# Fitting an antibody to the charged helices of an ArnR1-like protein

The target, an ArnR1-like winged helix-turn-helix domain-containing protein from Metallosphaera, presents helices on which acidic and basic side chains crowd around small hydrophobic patches. A binder must cover those patches without stranding the neighboring charges away from water. All structures and binding effects described here are computed, and none is measured.

Target sequence: MKSRRTSIEIVADILEVVSSGSGSKSSVMKNANLSEGLAGKYLDILRSKGLIDYVEGSYKLTEKGRQMLANFREIRKLELRLNELLNSTISQLS

Starting antibody Fv: VH: QVQLKESGPGLVAPSQSLSITCTVSGFVLTTYNDNWIRQPPGKGLEWLGMIESDGSTTYNSALKSRLSITKDNSKSQVFLKMNSLQTDDTARYYCARVVSGLFFRGEFVYWGQGTLVTVSA VL: DIQMTQTTSSLSASLGDRVTISCRASHDIFGNLNWYQQKPDGTLKLLIYYANRLLSGVPSRFSGSGSGTDYSLTISNLEQEDVATYFCQQGYSSPVTFGGGTKLEIK

Computed backbone of the complex, before any changes:
Amino acid sequence: MKSRRTSIEIVADILEVVSSGSGSKSSVMKNANLSEGLAGKYLDILRSKGLIDYVEGSYKLTEKGRQMLANFREIRKLELRLNELLNSTISQLS
Amino acid sequence: QVQLKESGPGLVAPSQSLSITCTVSGFVLTTYNDNWIRQPPGKGLEWLGMIESDGSTTYNSALKSRLSITKDNSKSQVFLKMNSLQTDDTARYYCARVVSGLFFRGEFVYWGQGTLVTVSA
Amino acid sequence: DIQMTQTTSSLSASLGDRVTISCRASHDIFGNLNWYQQKPDGTLKLLIYYANRLLSGVPSRFSGSGSGTDYSLTISNLEQEDVATYFCQQGYSSPVTFGGGTKLEIK
């Protein structure tokens, strides 16, 4: 996709991978395209924030983690709607 | 209303360079990522690369050595240059826009009509 | 690269029919799947983003579904204006890649 992701984009990608049942560290590395060091850093942060839990060798979303993923998905919908409203409003001024 | 329109050379000889201009009207350019996509006759769509609002570029790695994407904000124009054309570069070339936001997901919300480029001796 | 496959290259149906177009990714794309309509004149328009989200202004007879590697676009109550080629596209991994398209005709 992009050659460089923001921290928020990386978090969203990890939450997507974990939500699909691919919650091992190696699966997160592969499917979210992260080095071992970077994957470890983000998984530790997400666990410390209560967004994921480590259970029997894999990460799973908590309720807080599921809600955050749902919010990321809704934010994109709202961004596209805002863009539409801005363009339609601006076109009335020109 | 947002509009994108490609303008290109039509016919180009092999080994020459392609230059296509995408002219954008009807909105603020700083909120979008601009992309180039092509479609060979009777075939599918191929993403070539993009330029972000800050001028950062990303290219399809298979074509990166031949591509350059630039822009001129004062003219509301985005440019594609492709070197060393061959006959299999014959395609309809499109510019397309992705809305900028918290993260990029590659939804091409706005498209130009496309311009046909034929590479033939 | 993630290969996108639309196994049906052309499809013929009657007005009012319910039509489903399939798309398969070579790798999990985690719902990052978009659908486009290309009219015969070459005009492209985004219909569905994020697998199942309808872009504002797109008729509600269009819907998307799927997850993982398997996705579909459904057109209910087919209308004459729906004559077009439909492309899926993954937005998960660079380079962005498209399916080969499914041409929809009425008759």

Heavy-chain residues carry H:, light-chain residues carry L:, and target residues have no prefix. Numbering is sequential along each chain. Each step mutates the current lead, initially this Fv, and is compared with it.

## Step 1: L:F30D

This mutation is predicted to be strongly damaging. In CDR-L1, L:Phe30 rests against Glu16, Val17, Ser20 and Asn31. The variant has no reliable pose, but aspartate would remove that cover and bring negative charge close to Glu16.

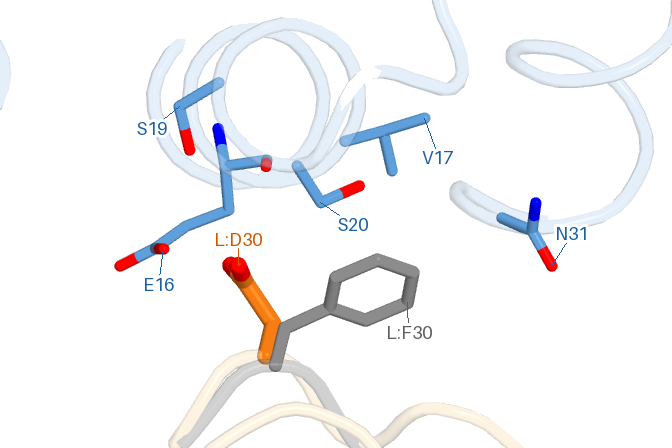
L:F30D laid onto the earlier pose near Glu16, Val17, Ser20 and Asn31, with the old side chain gray, the new one orange and target residues blue. The close-ups each come from a single predicted structure, whose polar contacts are dashed; the text follows the consensus of the predictions, so the two can differ.

## Step 2: L:F30Y and L:Y49M

Together these are predicted to be severely damaging. Position 30 gains a hydroxyl, while framework residue L:Tyr49 loses the ring that lies against Lys77 and Leu80. No dependable complex emerges, and neither mutation can be singled out.

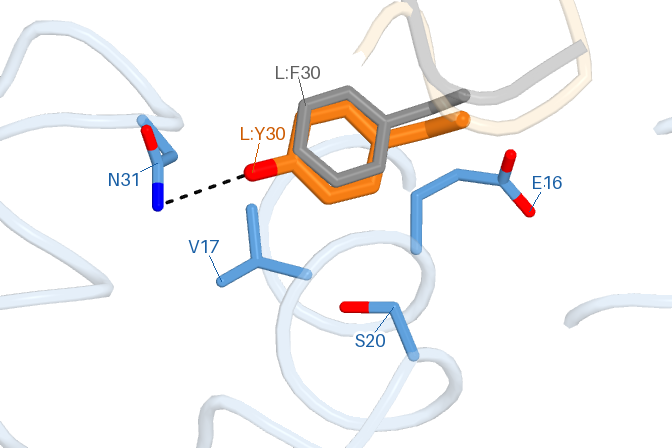
L:F30Y with Glu16, Val17, Ser20 and Asn31.

## Step 3: H:V99Y and H:F104R

The predicted effect of this CDR-H3 pair is damaging. H:Val99 contacts Leu80 and Asn83 and makes a backbone hydrogen bond with Arg76; H:Phe104 lies against Lys2 and makes one with Glu9. The new pose is uncertain, although tyrosine might crowd the first site and arginine might repel Lys2.

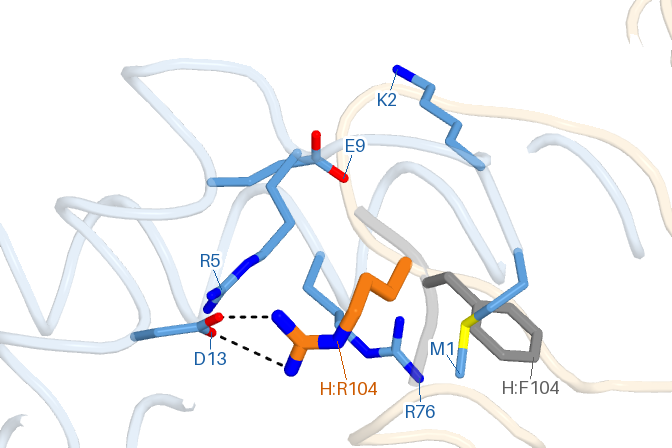
H:F104R with Met1, Lys2, Glu9 and Asp13.

## Step 4: H:N33Y

This CDR-H1 mutation is predicted to be highly damaging. H:Asn33 has no persistent target contact, and the variant cannot be placed with confidence, so the contacts offer no explanation.

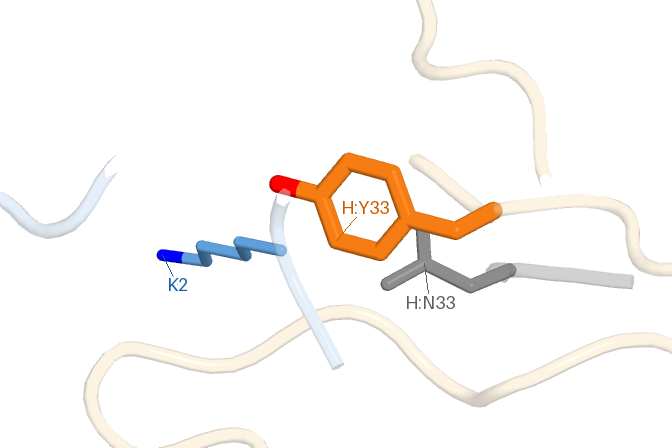
H:N33Y with Lys2.

## Step 5: H:L102I and L:L55P

Prediction marks this combination as severely damaging. H:Leu102 in CDR-H3 meets Ile75 and forms a backbone hydrogen bond with Glu79, while L:Leu55 in CDR-L2 only grazes Leu80. No reliable pose results; isoleucine's earlier branching or proline's backbone constraint could each disturb a loop.

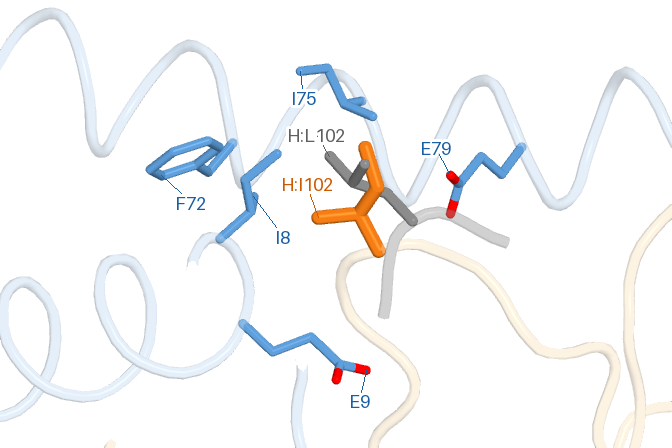
H:L102I with Ile8, Phe72, Ile75 and Glu79.

## Step 6: H:G106S and L:Y49L

These mutations are predicted to be strongly damaging. H:Gly106 in CDR-H3 just brushes Met1, and L:Tyr49 covers Lys77 and Leu80. The variant's placement is uncertain, leaving both lost glycine flexibility and the missing ring as possible causes.

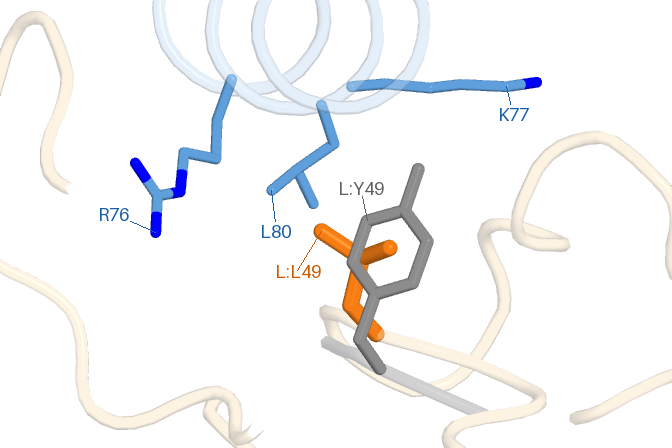
L:Y49L with Arg76, Lys77 and Leu80.

## Step 7: H:S100A and L:Y92R

This pair is predicted to be advantageous and becomes the current lead. In CDR-L3, L:Tyr92 offered a hydrogen bond to the Asn31 backbone. Arginine keeps it, adds another to the Asp13 backbone, and forms salt bridges with Asp13 and Glu16. In CDR-H3, H:Ala100 skims Arg76, as serine did, and now Glu79.

Glu16 also gains H:Arg105 and L:Asn32 as partners while losing its hydrogen bond to L:Tyr50, and the bridge from L:Arg53 to Glu74 disappears. Better pairing with the acidic patch is a plausible explanation, although neither mutation is isolated.

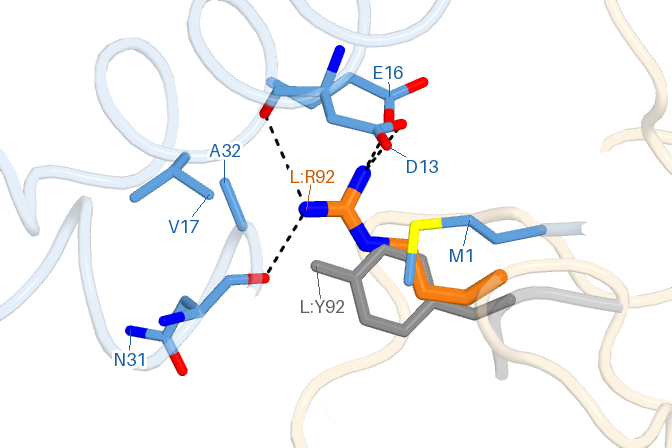
L:Y92R with Asp13, Glu16 and Asn31.

## Step 8: H:V28Y and L:Y49E

The pair is predicted to be highly damaging. H:Val28 in CDR-H1 lightly touches Asn87, and L:Tyr49 sits against Leu80. Glutamate would cover a leucine poorly, but without a trustworthy pose the added bulk at position 28 remains equally suspect.

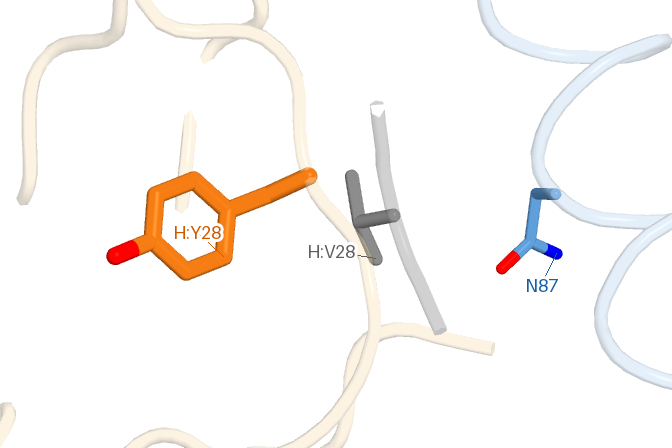
H:V28Y with Asn87.

## Step 9: L:F30L and L:R92N

Here the prediction is damaging. L:Leu30 keeps Glu16 and Val17 but gives up Ser20, Asn31 and a backbone hydrogen bond with Arg73. L:Asn92 loses arginine's salt bridges and hydrogen bonds, merely brushing Met1. H:Arg105 and L:Asn32 also release Glu16, so lost packing and lost charge pairing may both contribute.

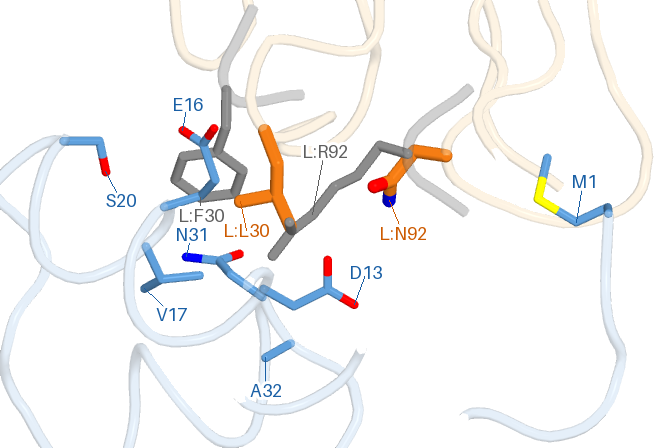
L:F30L and L:R92N with Asp13, Glu16, Val17, Ser20 and Asn31.

## Step 10: H:V28N

On its own, this mutation is predicted to be severely damaging. Valine's slight contact with Asn87 hardly accounts for that, and the variant has no reliable pose. Valine may help shape CDR-H1, but this is conjecture.

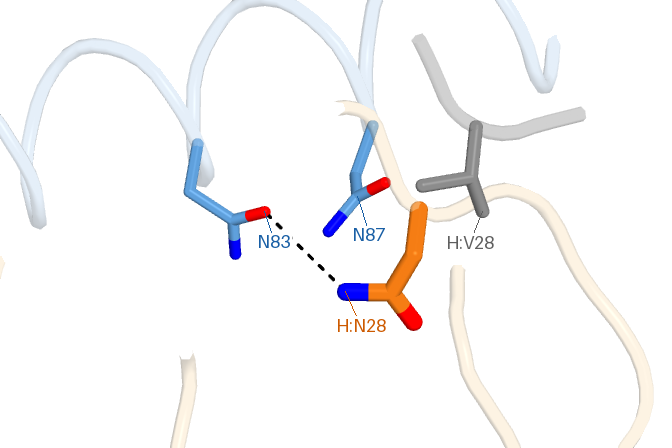
H:V28N with Asn83 and Asn87.

## Step 11: L:R53Y

The mutation is predicted to be advantageous and is carried forward. In CDR-L2, L:Arg53 lay against Arg73 and hydrogen-bonded to its backbone. Tyrosine gives up that bond but spans both Arg73 and Lys77. A neutral ring probably suits their long side chains better than another positive charge does. Elsewhere, H:Phe103 gains Ala12 and H:Glu107 packs against Arg76, while H:Phe104 leaves Met1.

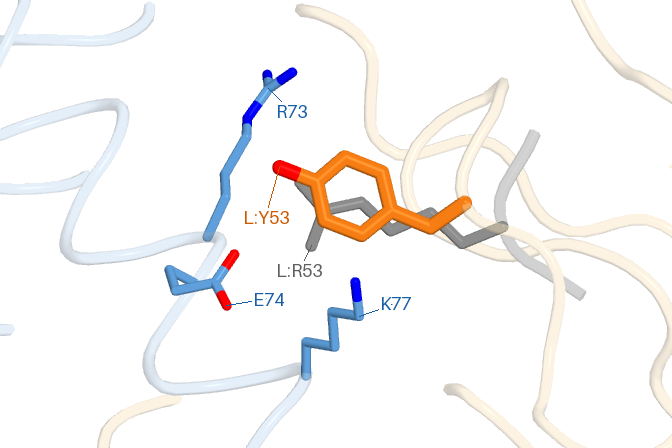
L:R53Y with Arg73, Glu74 and Lys77.

## Step 12: L:Y49N

A strongly damaging effect is predicted. Asparagine retains Leu80 but loses tyrosine's contact with Lys77, and the pose shifts. H:Val2 and H:Val28 release Asn87, and new contacts, including H:Phe27 with Ile90, evidently fail to compensate. This isolated change suggests that the ring helps seat the Fv, consistent with the earlier paired replacements.

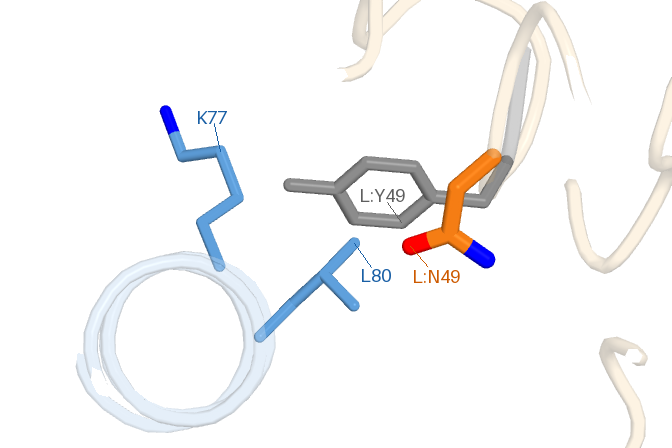
L:Y49N with Lys77 and Leu80.

## Step 13: H:N33Y and L:F30Y

This combination is predicted to be advantageous and becomes the current lead. H:Tyr33 makes a glancing contact with Lys2, where asparagine had no steady partner. L:Tyr30 keeps Glu16, Val17, Ser20 and the backbone bond with Arg73, but loses Asn31. H:Phe104 and L:Ser94 now both meet Met1.

These modest changes do not clearly explain the gain. H:N33Y alone was strongly damaging in step 4, so its effect apparently depends on the surrounding sequence.

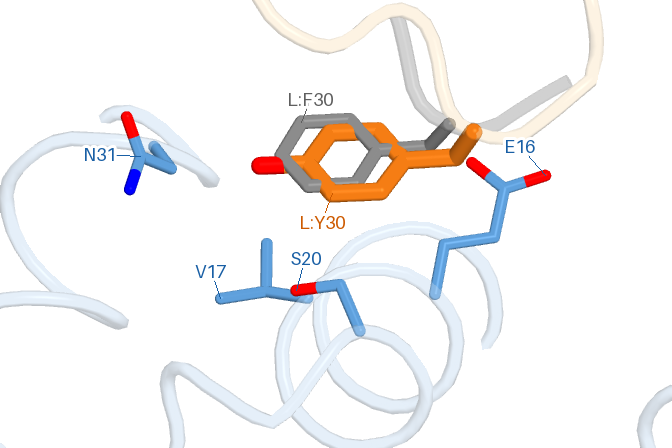
L:F30Y with Glu16, Val17, Ser20 and Asn31.

## Step 14: H:L102I and L:G91I

Together they are predicted to be highly damaging. H:Ile102 keeps the backbone bond with Glu79 and leans on that residue, abandoning leucine's contacts with Ile8 and Ile75. In CDR-L3, position 91 trades a faint contact with Met1 for one with Arg76. H:Tyr32 loses its hydrogen bonds to Asn83 and Asn87, although nearby residues gain contacts there. Either mutation could drive this rearrangement.

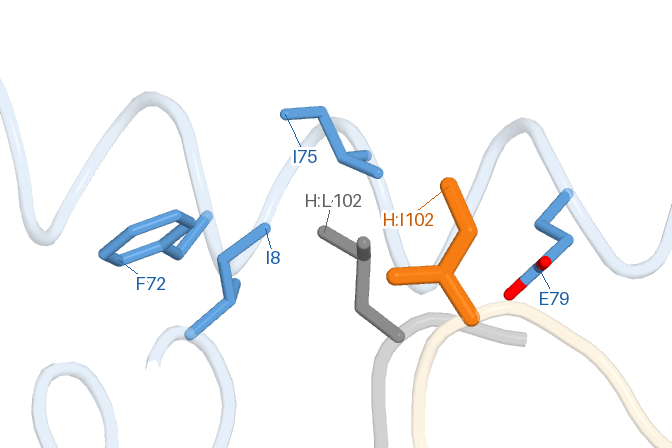
H:L102I with Ile8, Phe72, Ile75 and Glu79.

## Step 15: H:G101F and H:F103T

This CDR-H3 pair is predicted to be severely damaging. H:Gly101 sits close to Arg76 and Glu79, and H:Phe103 covers Glu9, Ala12 and Phe72. No dependable pose remains. Phenylalanine may not fit at the first position, and threonine is probably too small for the second.

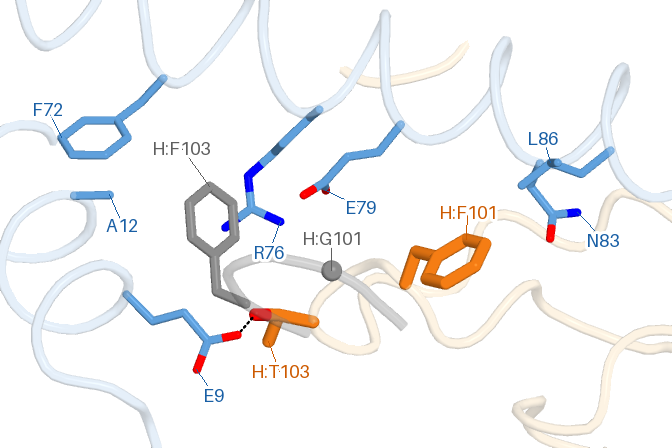
H:G101F and H:F103T with Glu9, Ala12, Phe72, Arg76 and Glu79.

## Step 16: H:Y33N and L:R92K

These mutations are predicted to be damaging. Restoring H:Asn33 removes the light contact with Lys2. L:Lys92 forms salt bridges with Asp13 and Glu16 but lacks arginine's packing on Asp13 and its hydrogen bonds to the Asp13 and Asn31 backbones; H:Val28 gains Leu86. Charge alone may be insufficient at position 92, though the reversion could also be responsible.

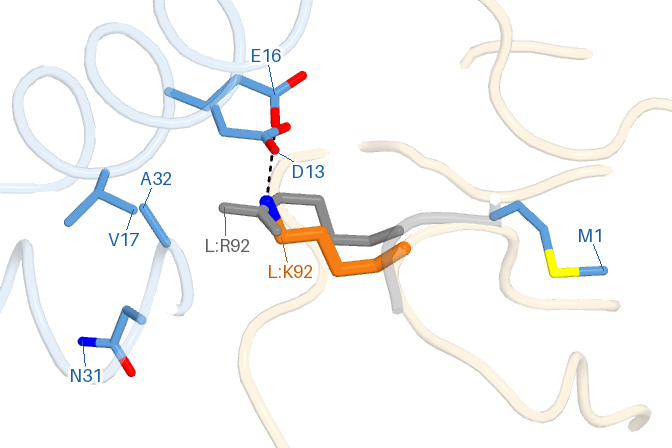
L:R92K with Asp13, Glu16 and Asn31.

## The resulting design

The best design comes from step 13 and carries H:N33Y, H:S100A, L:F30Y, L:R53Y and L:Y92R. It is predicted to be far better than the start, with a confidently modelled interface.

Final Fv: VH: QVQLKESGPGLVAPSQSLSITCTVSGFVLTTYYDNWIRQPPGKGLEWLGMIESDGSTTYNSALKSRLSITKDNSKSQVFLKMNSLQTDDTARYYCARVVAGLFFRGEFVYWGQGTLVTVSA VL: DIQMTQTTSSLSASLGDRVTISCRASHDIYGNLNWYQQKPDGTLKLLIYYANYLLSGVPSRFSGSGSGTDYSLTISNLEQEDVATYFCQQGRSSPVTFGGGTKLEIK

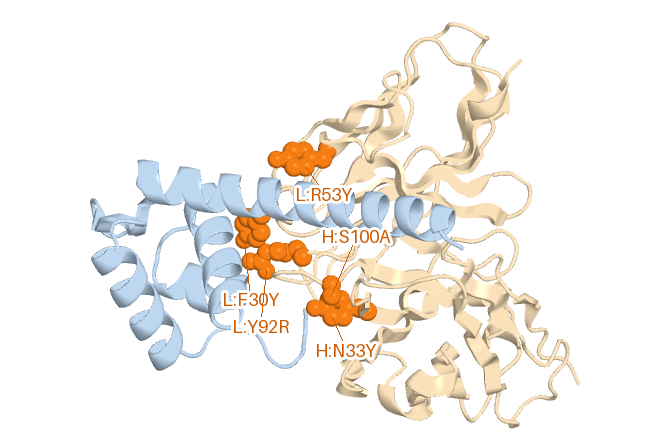
The final complex, with the target pale blue, the binder pale orange and side chains that differ from the start shown as orange spheres.

## What this target wants from a binder

The predictions favor arginines at L:92 and H:105 facing Asp13 and Glu16, with H:Glu107 answering Arg76. They favor aromatic rings along the basic stretch: L:Tyr49, L:Tyr50 and L:Tyr53 together cover Arg73, Arg76, Lys77 and Leu80. Another ring at L:30 covers Glu16, Val17 and Ser20.

CDR-H3 supplies hydrophobic contacts, with H:Val99 on Leu80, H:Leu102 on Ile8 and Ile75, H:Phe103 on Ala12 and Phe72, and H:Phe104 on Met1 and Lys2. H:Tyr32 and H:Tyr110 hydrogen-bond to Asn83 and Asn87. These are features of the modelled interface whose individual contributions remain unresolved.

The clearest predicted liabilities are aspartate at L:30, asparagine at L:49 or H:28, and keeping arginine at L:53 where tyrosine fits. Paired changes also argue, less directly, against isoleucine at H:102, shorter side chains at L:92 and replacing CDR-H3 glycines. Tyrosine at H:33 is favored only in the later background, alongside L:Tyr30.